# Reshaping an antibody's interface with a Paenibacillus epimerase

The starting design was an antibody Fv set against helices of a nucleoside-diphosphate sugar epimerase from Paenibacillus.

Target, possibly a single domain: MENEFADKYEHLLVEERELTQKIATCEQCVTAVLGCIEQHSDSIHLHTVEDVVGLIHTISSDLQTELLHLRLEKSVMTSKLHAVQL

Starting design: VH: QVQLQQSGPRLVRPSQTLSLTCAISGDSISSGIALWSWIRQSPSRGLEWLGRTFVGKQIINDYAVSVKSRITVNPDTSRNQFTLQLNSVTPEDTALYYCAREDSVEEALGIWGQGTLVTVSS VL: QSALTQPASVSGSPGQSITISCTGTSSDIGAFNYVSWYQQHPDKAPKVLLYEVSKRPSGVSSRFSGSKSGNTASLTISGLQAEDQADYHCSSAAGTQNYVFGGGTKLTVL

Predicted starting complex, target first:
């Protein structure tokens, strides 16, 4: 029982770390893509940059939604652990 | 009752590694329900969470973005303690360092060590 | 990284109630119920007062209460006492950070 909750909690921590790493990667990619405008302004097609950034934002938004749901699941799990320990 | 006792050097030279230890009594580092964090406090930055370790079937570490390239938190189950290593320090890393226990049920830093003032200076 | 905004200082007289605000964004305080409050007396480690917005750990006075509305969390101290003079810090999960802290609020009891 309590070992099953502990195993689920640990799994949620692994998933949380992976999601936060993915979101951080999206942020780094946007920064790098926008850096291309500053360094190559004469040769960059701006609409293409806008499209690339837009796709990264879509990916990031979906990941942030997953993170919100995962954190809610984690909160429910910790509430169950508290109730069992009482 | 859980208590955290910190130890480590108080003076570190720039470019060296800051290393601190937090010894745990009254709980196991591998309990599977607690996370073990390092936090620092300075007048210019206030409180700043640095990272944490969780010890279960595997070790799960999380680090703050600002220090991620320089930080390691290592649990030691045989000694029931965990360490902070912060590489390549500068005077900006001068701060009061705390370890803390995050209770997975409360999701807050409920138990803190006594604090260690670390000065980074020539 | 998003920072949580707290007033630098607040003051009150003994017996009064005061409220300390902690303002974040829709991605931290607005999204999660992971708001915590810490009291810190001079030369001491912080002590948790509240977790999950409004829950009190065992041993914390019921004079401390918490709430949030939108992107702002609030700590209310009722029946203000001299011993309440301290620094108060809020924290939350924020995007990819597990903890971010507010800048702290110095409470002076007049």
């Amino acid at each position: 029982m309590e070992n099953e909750f502990a195993d689920k909690y640990e799994h949620l921590l692994v998933e949380e770390r992976e999601l936060t790493q993915k979101i951080a990667t999206c942020e780094q990619c946007v920064t790098a893509v926008l850096g291309c405008i500053e360094q190559h302004s004469d040769s960059i097609h701006l609409h293409t940059v806008e499209d690339v950034v837009g796709l990264i934002h879509t990916i990031s938004s979906d990941l942030q939604t997953e993170l919100l749901h995962l954190r809610l699941e984690k909160s429910v799990m910790t509430s169950k652990l508290h109730a069992v320990q009482l | 009752q859980v208590q955290l006792q910190q130890s480590g050097p108080r003076l570190v030279r720039p470019s060296q590694t800051l290393s601190l230890t937090c010894a745990i009594s009254g709980d196991s580092i591998s309990s599977g329900i607690a996370l073990w964090s390092w936090i620092r406090q300075s007048p210019s930055r206030g409180l700043e969470w640095l990272g944490r370790t969780f010890v279960g079937k595997q070790i799960i570490n999380d680090y703050a973005v600002s220090v991620k390239s320089r930080i390691t938190v290592n649990p030691d189950t045989s000694r029931n303690q965990f360490t902070l290593q912060l590489n390549s320090v500068t005077p900006e890393d001068t701060a009061l360092y705390y370890c803390a226990r995050e209770d997975s049920v409360e999701e807050a830093l409920g138990i803190w060590g006594q604090g260690t003032l670390v000065t980074v200076s020539s | 990284q998003s920072a949580l905004t707290q007033p630098a200082s607040v003051s009150g007289s003994p017996g009064q109630s005061i409220t300390i605000s902690c303002t974040g964004t829709s991605s931290d305080i607005g999204a999660f119920n992971y708001v915590s409050w810490y009291q810190q007396h001079p030369d001491k480690a912080p002590k948790v007062l509240l977790y999950e917005v409004s829950k009190r750990p065992s041993g914390v006075s019921s004079r401390f209460s918490g709430s949030k509305s939108g992107n702002t969390a609030s700590l209310t101290i009722s029946g203000l006492q001299a011993e309440d003079q301290a620094d108060y810090h809020c924290s939350s999960a924020a995007g990819t950070q597990n903890y971010v802290f507010g800048g702290g609020t110095k409470l002076t009891v007049l």

Antibody residues are marked HC (heavy chain) or LC (light chain) and numbered sequentially along each chain; unmarked residues are the target's. The HC loops covered Asp7 to Arg17 and reached Thr78 and His82, while the LC loops met Thr20, Ile23, Leu68 and Arg71. All structures were computed, and every outcome is a prediction from a modeled interface score, not a measurement. Each mutant was built on and compared with the template, the best design so far.

## The surfaces around Leu13, His82 and Arg71

The first mutant changed HC isoleucine 60 to aspartate, HC valine 105 to asparagine and LC threonine 96 to serine. The isoleucine had rested against Glu10, Leu13, Val14 and Arg17, the valine against His82, and the threonine against Thr20 and Ile23. It was far inferior by the score. No reliable pose emerged; a carboxylate beside Glu10 and nonpolar Leu13 was one plausible liability.

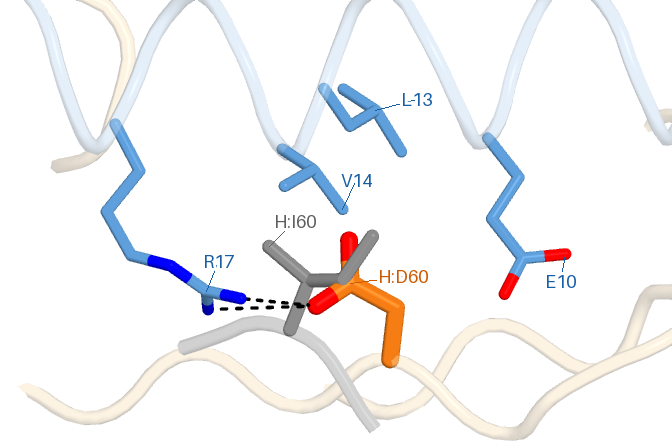
HC isoleucine 60 to aspartate, with the old side chain gray, the new one orange, and target Glu10, Leu13, Val14 and Arg17 blue. Dashes in these pictures mark polar contacts in a single prediction; the description keeps to bonds found in a majority of the models.

Next came HC valine 105 to glutamate, at His82, with LC alanine 94 to threonine, which had lacked a steady contact. By the score this pair was far superior, and it became the template. HC Glu105 hydrogen-bonded to His82 while still packing there. A backbone hydrogen bond to Arg71 passed from LC Gly95 to LC Thr94, LC Phe32 gained Leu67, and LC Thr96 lost Thr20. A polar partner for histidine or a resettled loop may have helped; neither mutation was tested alone.

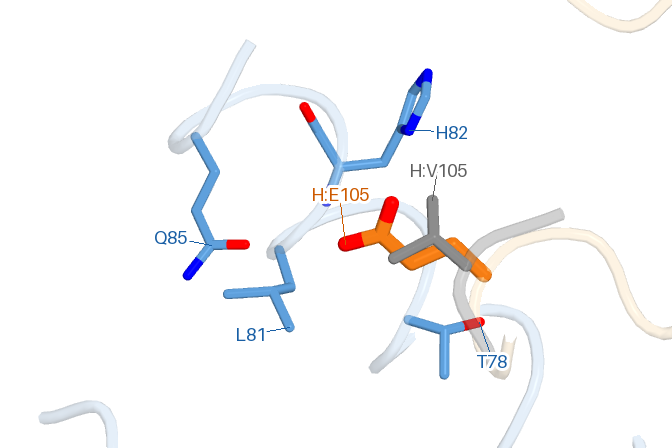
HC valine 105 to glutamate, near Thr78, Leu81, His82 and Gln85.

HC glutamine 58 to arginine, HC glutamate 107 to leucine and LC threonine 94 to glutamate were then combined. The old residues had made, respectively, a backbone hydrogen bond to Glu10, a salt bridge with Lys74 and a backbone hydrogen bond to Arg71. The mutant scored as far inferior and could not be placed confidently. Leucine cannot form a salt bridge, a possible cost.

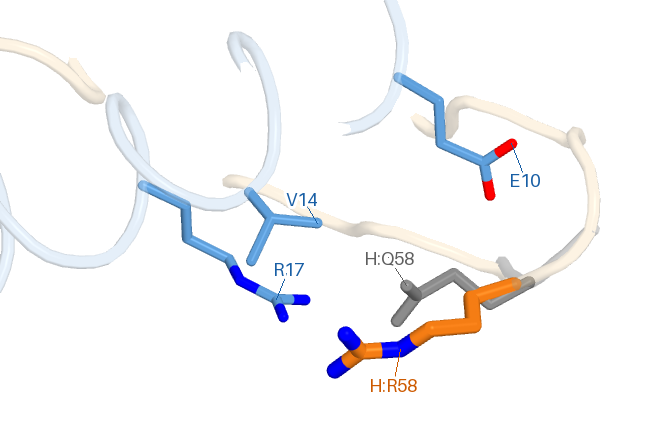
HC glutamine 58 to arginine, overlaid on the template's pose near Glu10, Val14 and Arg17.

HC leucine 35 to lysine and LC alanine 31 to proline altered residues that had packed against Leu13 and grazed Leu68, respectively. The result was far inferior by the score, with no dependable pose. Burying a charge or constraining the loop with proline might have been responsible.

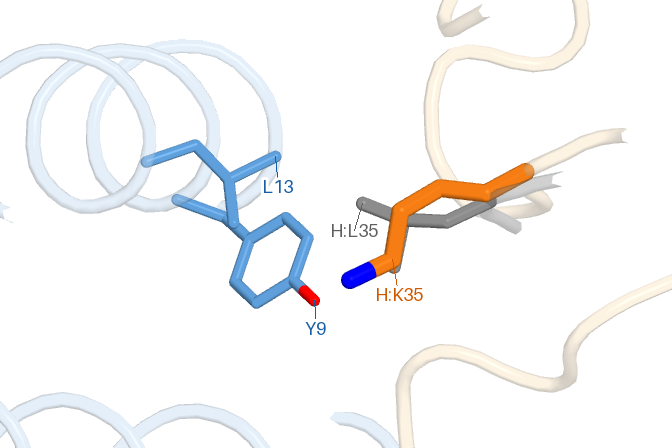
HC leucine 35 to lysine, beside Tyr9 and Leu13.

## The LC loops and their HC neighbors

LC Phe32 had covered Leu67, Leu68 and Arg71, LC Thr96 had met Ile23 and Ala24, and LC Gln97 had brushed Thr20 and Arg71. Changing LC phenylalanine 32 to tyrosine, LC threonine 96 to serine and LC glutamine 97 to glycine gave a far inferior score. The tyrosine lost Leu67, the serine lost Ile23 and the glycine only brushed Thr20, suggesting that nonpolar packing had thinned.

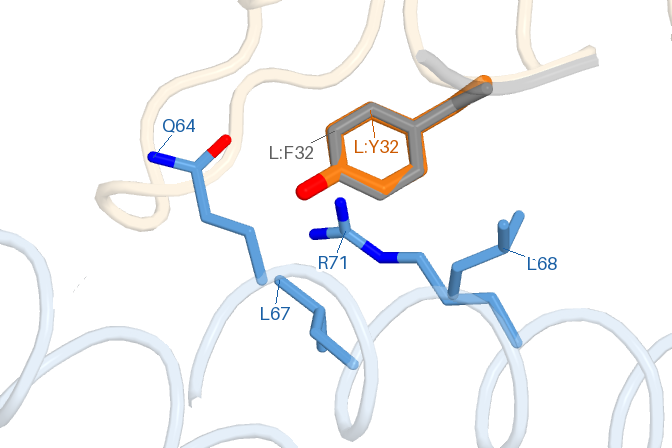
LC phenylalanine 32 to tyrosine, near Leu67, Leu68 and Arg71.

Another mutant joined HC glutamine 58 to arginine's nonpolar alternative, isoleucine, with LC tyrosine 34 to aspartate and LC threonine 94 to tyrosine. The glutamine had bonded to Glu10 and the threonine to Arg71; LC Tyr34 had bonded to Arg71's backbone and leaned on Arg71 and Lys74. The score rated it far inferior. LC Tyr94 assumed the old tyrosine's contacts, but LC Asp34 held nothing steadily, HC Ile58 only skimmed Glu10 and Val14, and LC Thr96 left Ile23 and Ala24. The relocated ring apparently could not offset these losses.

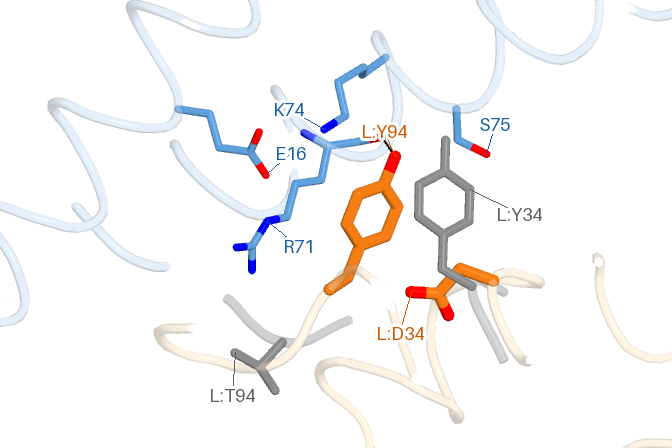
LC threonine 94 to tyrosine and LC tyrosine 34 to aspartate near Arg71 and Lys74, with the template overlaid on the new pose.

HC glycine 56 to lysine, at the fringe of Glu10, accompanied LC threonine 96 to isoleucine, at Ile23 and Ala24. This mutant was far inferior by the score. Its pose was uncertain, so crowding by the larger side chains remained a guess.

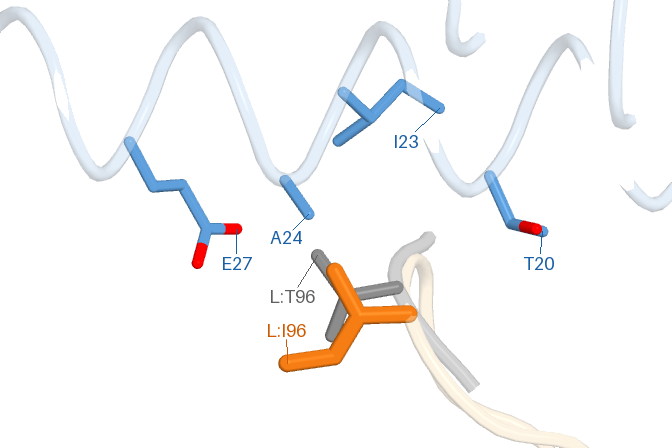
LC threonine 96 to isoleucine, near Thr20, Ile23, Ala24 and Glu27.

HC phenylalanine 54 to tyrosine changed a ring lying on Tyr9, Glu10 and Leu13, while LC threonine 96 to leucine changed the contact with Ile23 and Ala24. A far inferior score followed. The tyrosine kept the ring's contacts, whereas the leucine only grazed Gln64, Leu67 and Arg71, making it the likelier cause.

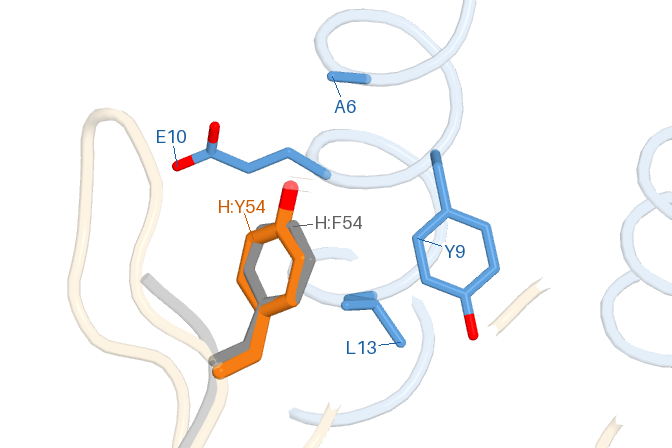
HC phenylalanine 54 to tyrosine, beside Tyr9, Glu10 and Leu13.

## The helix from Tyr9 to Arg17

HC isoleucine 60 to tyrosine came with LC glutamate 52 to phenylalanine and LC threonine 96 to histidine. The isoleucine had touched Glu10, Leu13, Val14 and Arg17, the glutamate had hydrogen-bonded to Ser75, and the threonine had met Ile23 and Ala24. The combination proved far inferior by the score. No trustworthy pose resulted, perhaps because the rings were too bulky.

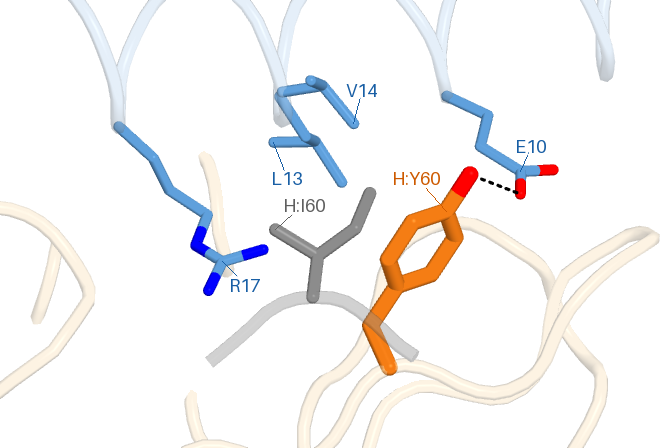
HC isoleucine 60 to tyrosine, near Glu10, Leu13, Val14 and Arg17.

HC glycine 56 to lysine, close to Glu10, was retried with HC serine 104 to lysine, which had sat against Tyr9. Scoring placed the mutant far below the template. Without a credible pose, there were no contacts to explain why.

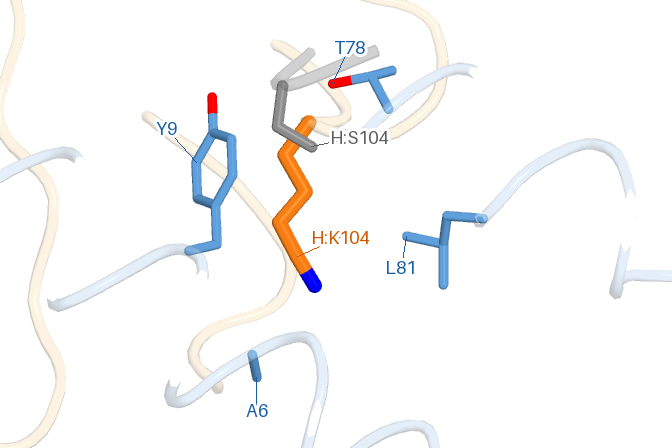
HC serine 104 to lysine, near Tyr9, Thr78 and Leu81.

The next mutations were HC glycine 32 to phenylalanine, HC phenylalanine 54 to methionine and HC asparagine 61 to tryptophan. The glycine had brushed Tyr9 and the asparagine Arg17, while the old ring had covered Tyr9, Glu10 and Leu13. Far inferior by the score, the mutant had no convincing pose. Lightly touching positions may have lacked room for large rings.

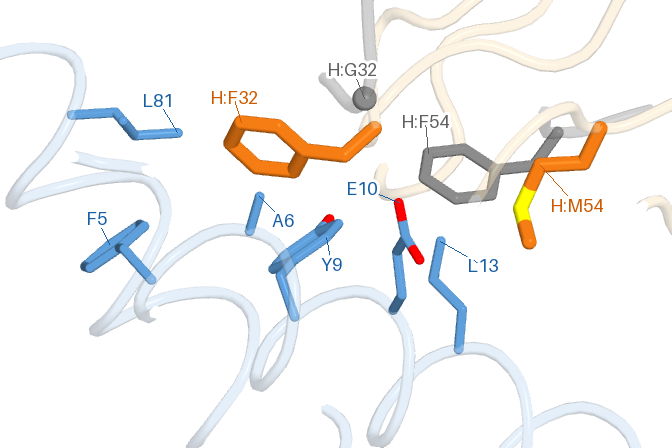
HC glycine 32 to phenylalanine and HC phenylalanine 54 to methionine, near Tyr9, Glu10 and Leu13.

HC leucine 35 to phenylalanine, HC phenylalanine 54 to leucine and HC serine 104 to asparagine reshaped residues that together had covered Tyr9, Glu10 and Leu13. The score was far inferior and the pose unresolved. This patch possibly required a particular shape as well as nonpolar character.

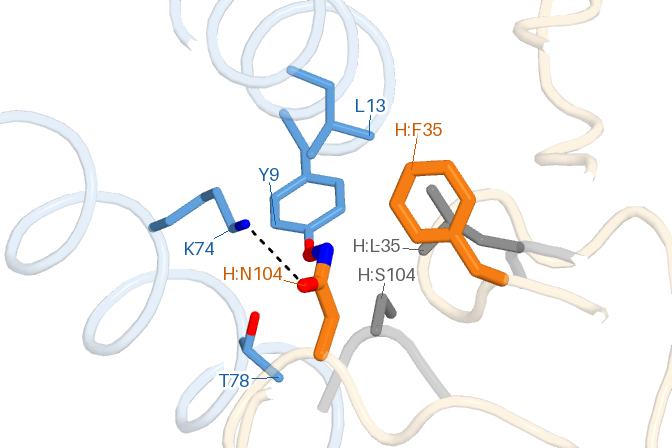
HC serine 104 to asparagine and HC leucine 35 to phenylalanine, near Tyr9, Leu13 and Lys74.

## The Leu67 and Leu68 patch and the HC loops

HC asparagine 61 to glycine, at the edge of Arg17, was combined with LC phenylalanine 32 to isoleucine and LC tyrosine 34 to methionine. Those rings had spanned Leu67, Leu68, Arg71 and Lys74. By the score, the mutant was far inferior. The glycine still grazed Arg17, but the isoleucine kept only Leu68, and the methionine met Arg71 without a hydrogen bond. Broad aromatic faces probably suited this surface better.

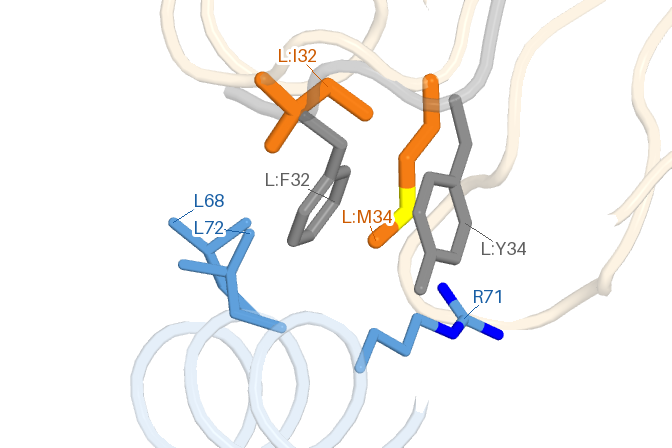
LC phenylalanine 32 to isoleucine and LC tyrosine 34 to methionine near Leu68, Arg71 and Leu72, with the template overlaid on the new pose.

HC Arg52 had formed a salt bridge with Glu16 close to like-charged Lys74, HC Glu105 had bonded to His82, and LC Phe32 had covered Leu67, Leu68 and Arg71. Mutating HC arginine 52 to tyrosine, HC glutamate 105 to histidine and LC phenylalanine 32 to tryptophan left the score about level, and the template stayed. The tyrosine grazed Leu13, the histidine met Phe5 and Leu81, and the tryptophan preserved the ring's contacts. Relieved repulsion and a new backbone bond from HC Asn61 to Arg17 may have balanced the lost bonds.

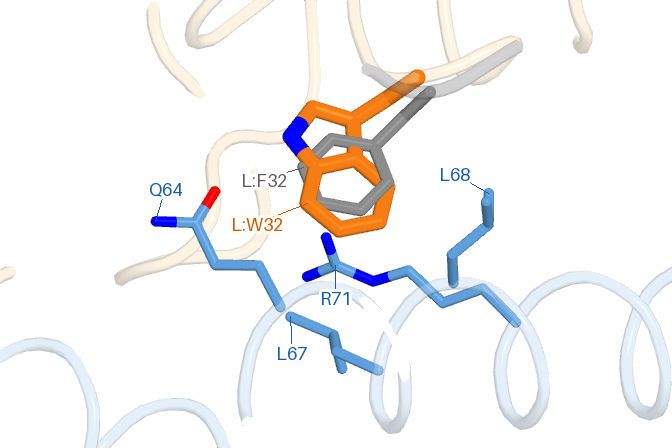
LC phenylalanine 32 to tryptophan, beside Leu67, Leu68 and Arg71.

HC phenylalanine 54 to tyrosine and HC glutamine 58 to arginine returned alongside LC glycine 95 to phenylalanine. The old ring had lain on Tyr9, Glu10 and Leu13, the glutamine had bonded to Glu10, and the glycine had skimmed Thr20, Ile23 and Leu67. This mutant was superior by the score and became the template. HC Tyr54 added a hydrogen bond to Glu10, and HC Arg58 added a salt bridge there and a hydrogen bond to His11. LC Phe95 spread over Ile23, Gln64, Leu67 and Leu68. Elsewhere, HC Asn61 gained Arg17 and HC Lys68 gained Gln21, while HC Ile60 lost Arg17 and LC Phe32 lost Leu67. Charge pairing and nonpolar burial could both have contributed. Both HC mutations had appeared in far inferior mutants, showing how companion mutations can obscure an effect.

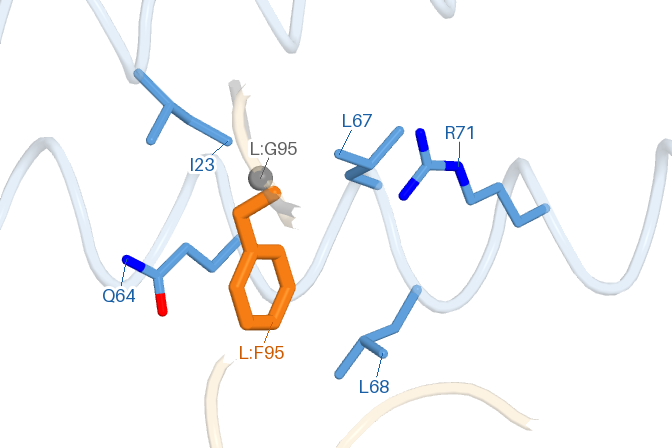
LC glycine 95 to phenylalanine, near Ile23, Gln64, Leu67 and Leu68.

HC aspartate 103 to histidine and LC threonine 94 to leucine replaced residues hydrogen-bonded to His82 and Arg71, respectively. The pair scored as far inferior. The leucine kept the backbone bond, but the histidine had no stable contact, HC Ile60 lost Leu13 and HC Lys68 lost Gln21. These losses seemingly outweighed a new bond from LC Asn98 to Arg71.

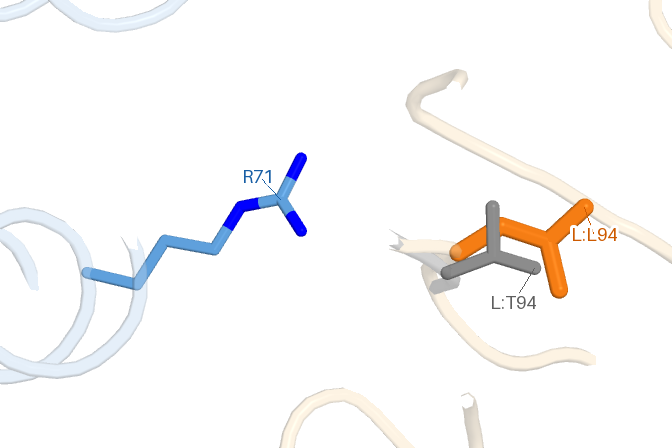
LC threonine 94 to leucine, beside Arg71.

HC lysine 57 to tyrosine was paired with LC phenylalanine 95 to leucine. The lysine had made a salt bridge with Asp7 and a backbone bond to Glu10; the ring had covered Ile23, Gln64, Leu67 and Leu68. The outcome was far inferior by the score. The tyrosine held only Glu10 and the leucine only Gln64, so lost charge pairing and reduced coverage were both plausible causes.

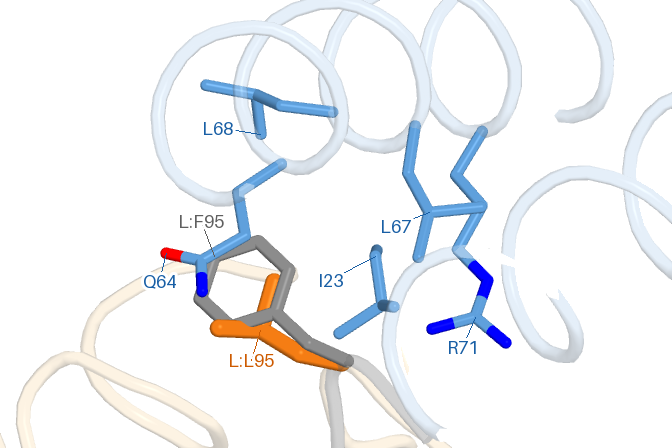
LC phenylalanine 95 to leucine, near Ile23, Gln64, Leu67 and Leu68.

HC isoleucine 60 to leucine, LC alanine 31 to valine and LC phenylalanine 95 to isoleucine were made together. HC Ile60 had touched Glu10, Leu13 and Val14, the alanine had grazed Leu68, and the ring had occupied the patch around Leu67. The score judged the mutant far inferior. LC Val31 packed against Leu68, but HC Leu60 kept only Val14, LC Ile95 kept only Ile23 and Gln64, and HC Arg52 lost Glu16. New HC contacts with Phe5, Ala6 and Tyr9 suggested a shifted fit that failed to compensate.

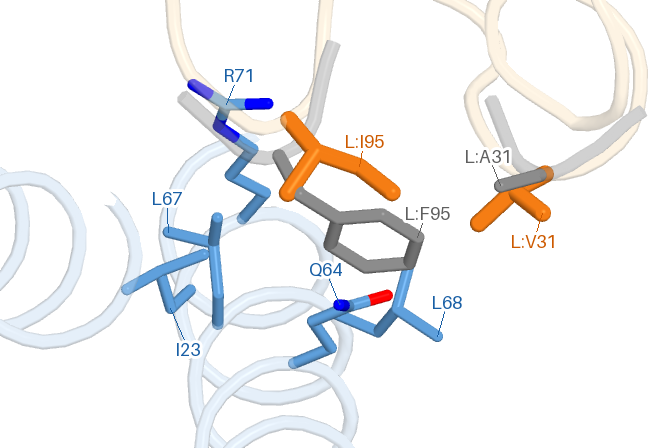
LC phenylalanine 95 to isoleucine and LC alanine 31 to valine, near Ile23, Gln64, Leu67 and Leu68.

## The whole interface

The best design carried HC phenylalanine 54 to tyrosine, HC glutamine 58 to arginine, HC valine 105 to glutamate, LC alanine 94 to threonine and LC glycine 95 to phenylalanine. It was far superior to the start by the score, with a confidently predicted interface.

Final design: VH: QVQLQQSGPRLVRPSQTLSLTCAISGDSISSGIALWSWIRQSPSRGLEWLGRTYVGKRIINDYAVSVKSRITVNPDTSRNQFTLQLNSVTPEDTALYYCAREDSEEEALGIWGQGTLVTVSS VL: QSALTQPASVSGSPGQSITISCTGTSSDIGAFNYVSWYQQHPDKAPKVLLYEVSKRPSGVSSRFSGSKSGNTASLTISGLQAEDQADYHCSSATFTQNYVFGGGTKLTVL

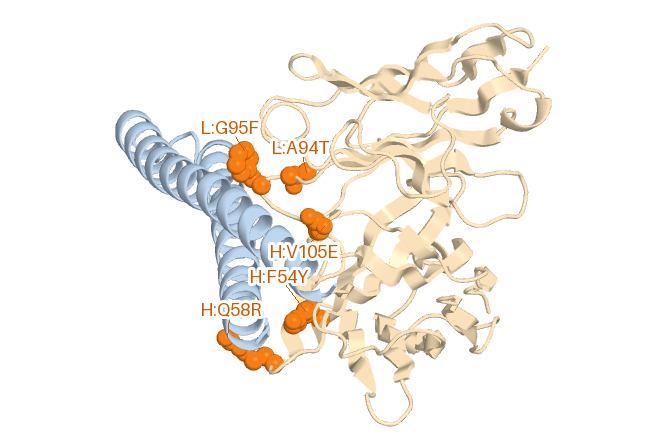
The final complex, with the target pale blue, the antibody pale orange and the side chains that differ from the start as orange spheres.

The predictions favored close nonpolar packing bordered by complementary polar groups, although every mutation was judged in company. Around Tyr9 and Leu13, that meant HC Leu35, HC Ile60, a small HC Ser104 and an aromatic ring at HC 54. Across Ile23, Leu67, Leu68 and Arg71, it meant aromatics at LC 32, 34 and 95, threonine at LC 96 and a backbone bond from LC 94. Positive side chains at HC 57 and 58 matched Asp7 and Glu10, HC Glu107 matched Lys74, and acidic residues at HC 103 and 105 met His82, with HC 105 appearing more tolerant.

The predictions disfavored combinations that put charge against Leu13, traded interface rings for aliphatic chains, replaced LC Thr96, or removed the salt bridges to Asp7 or Lys74.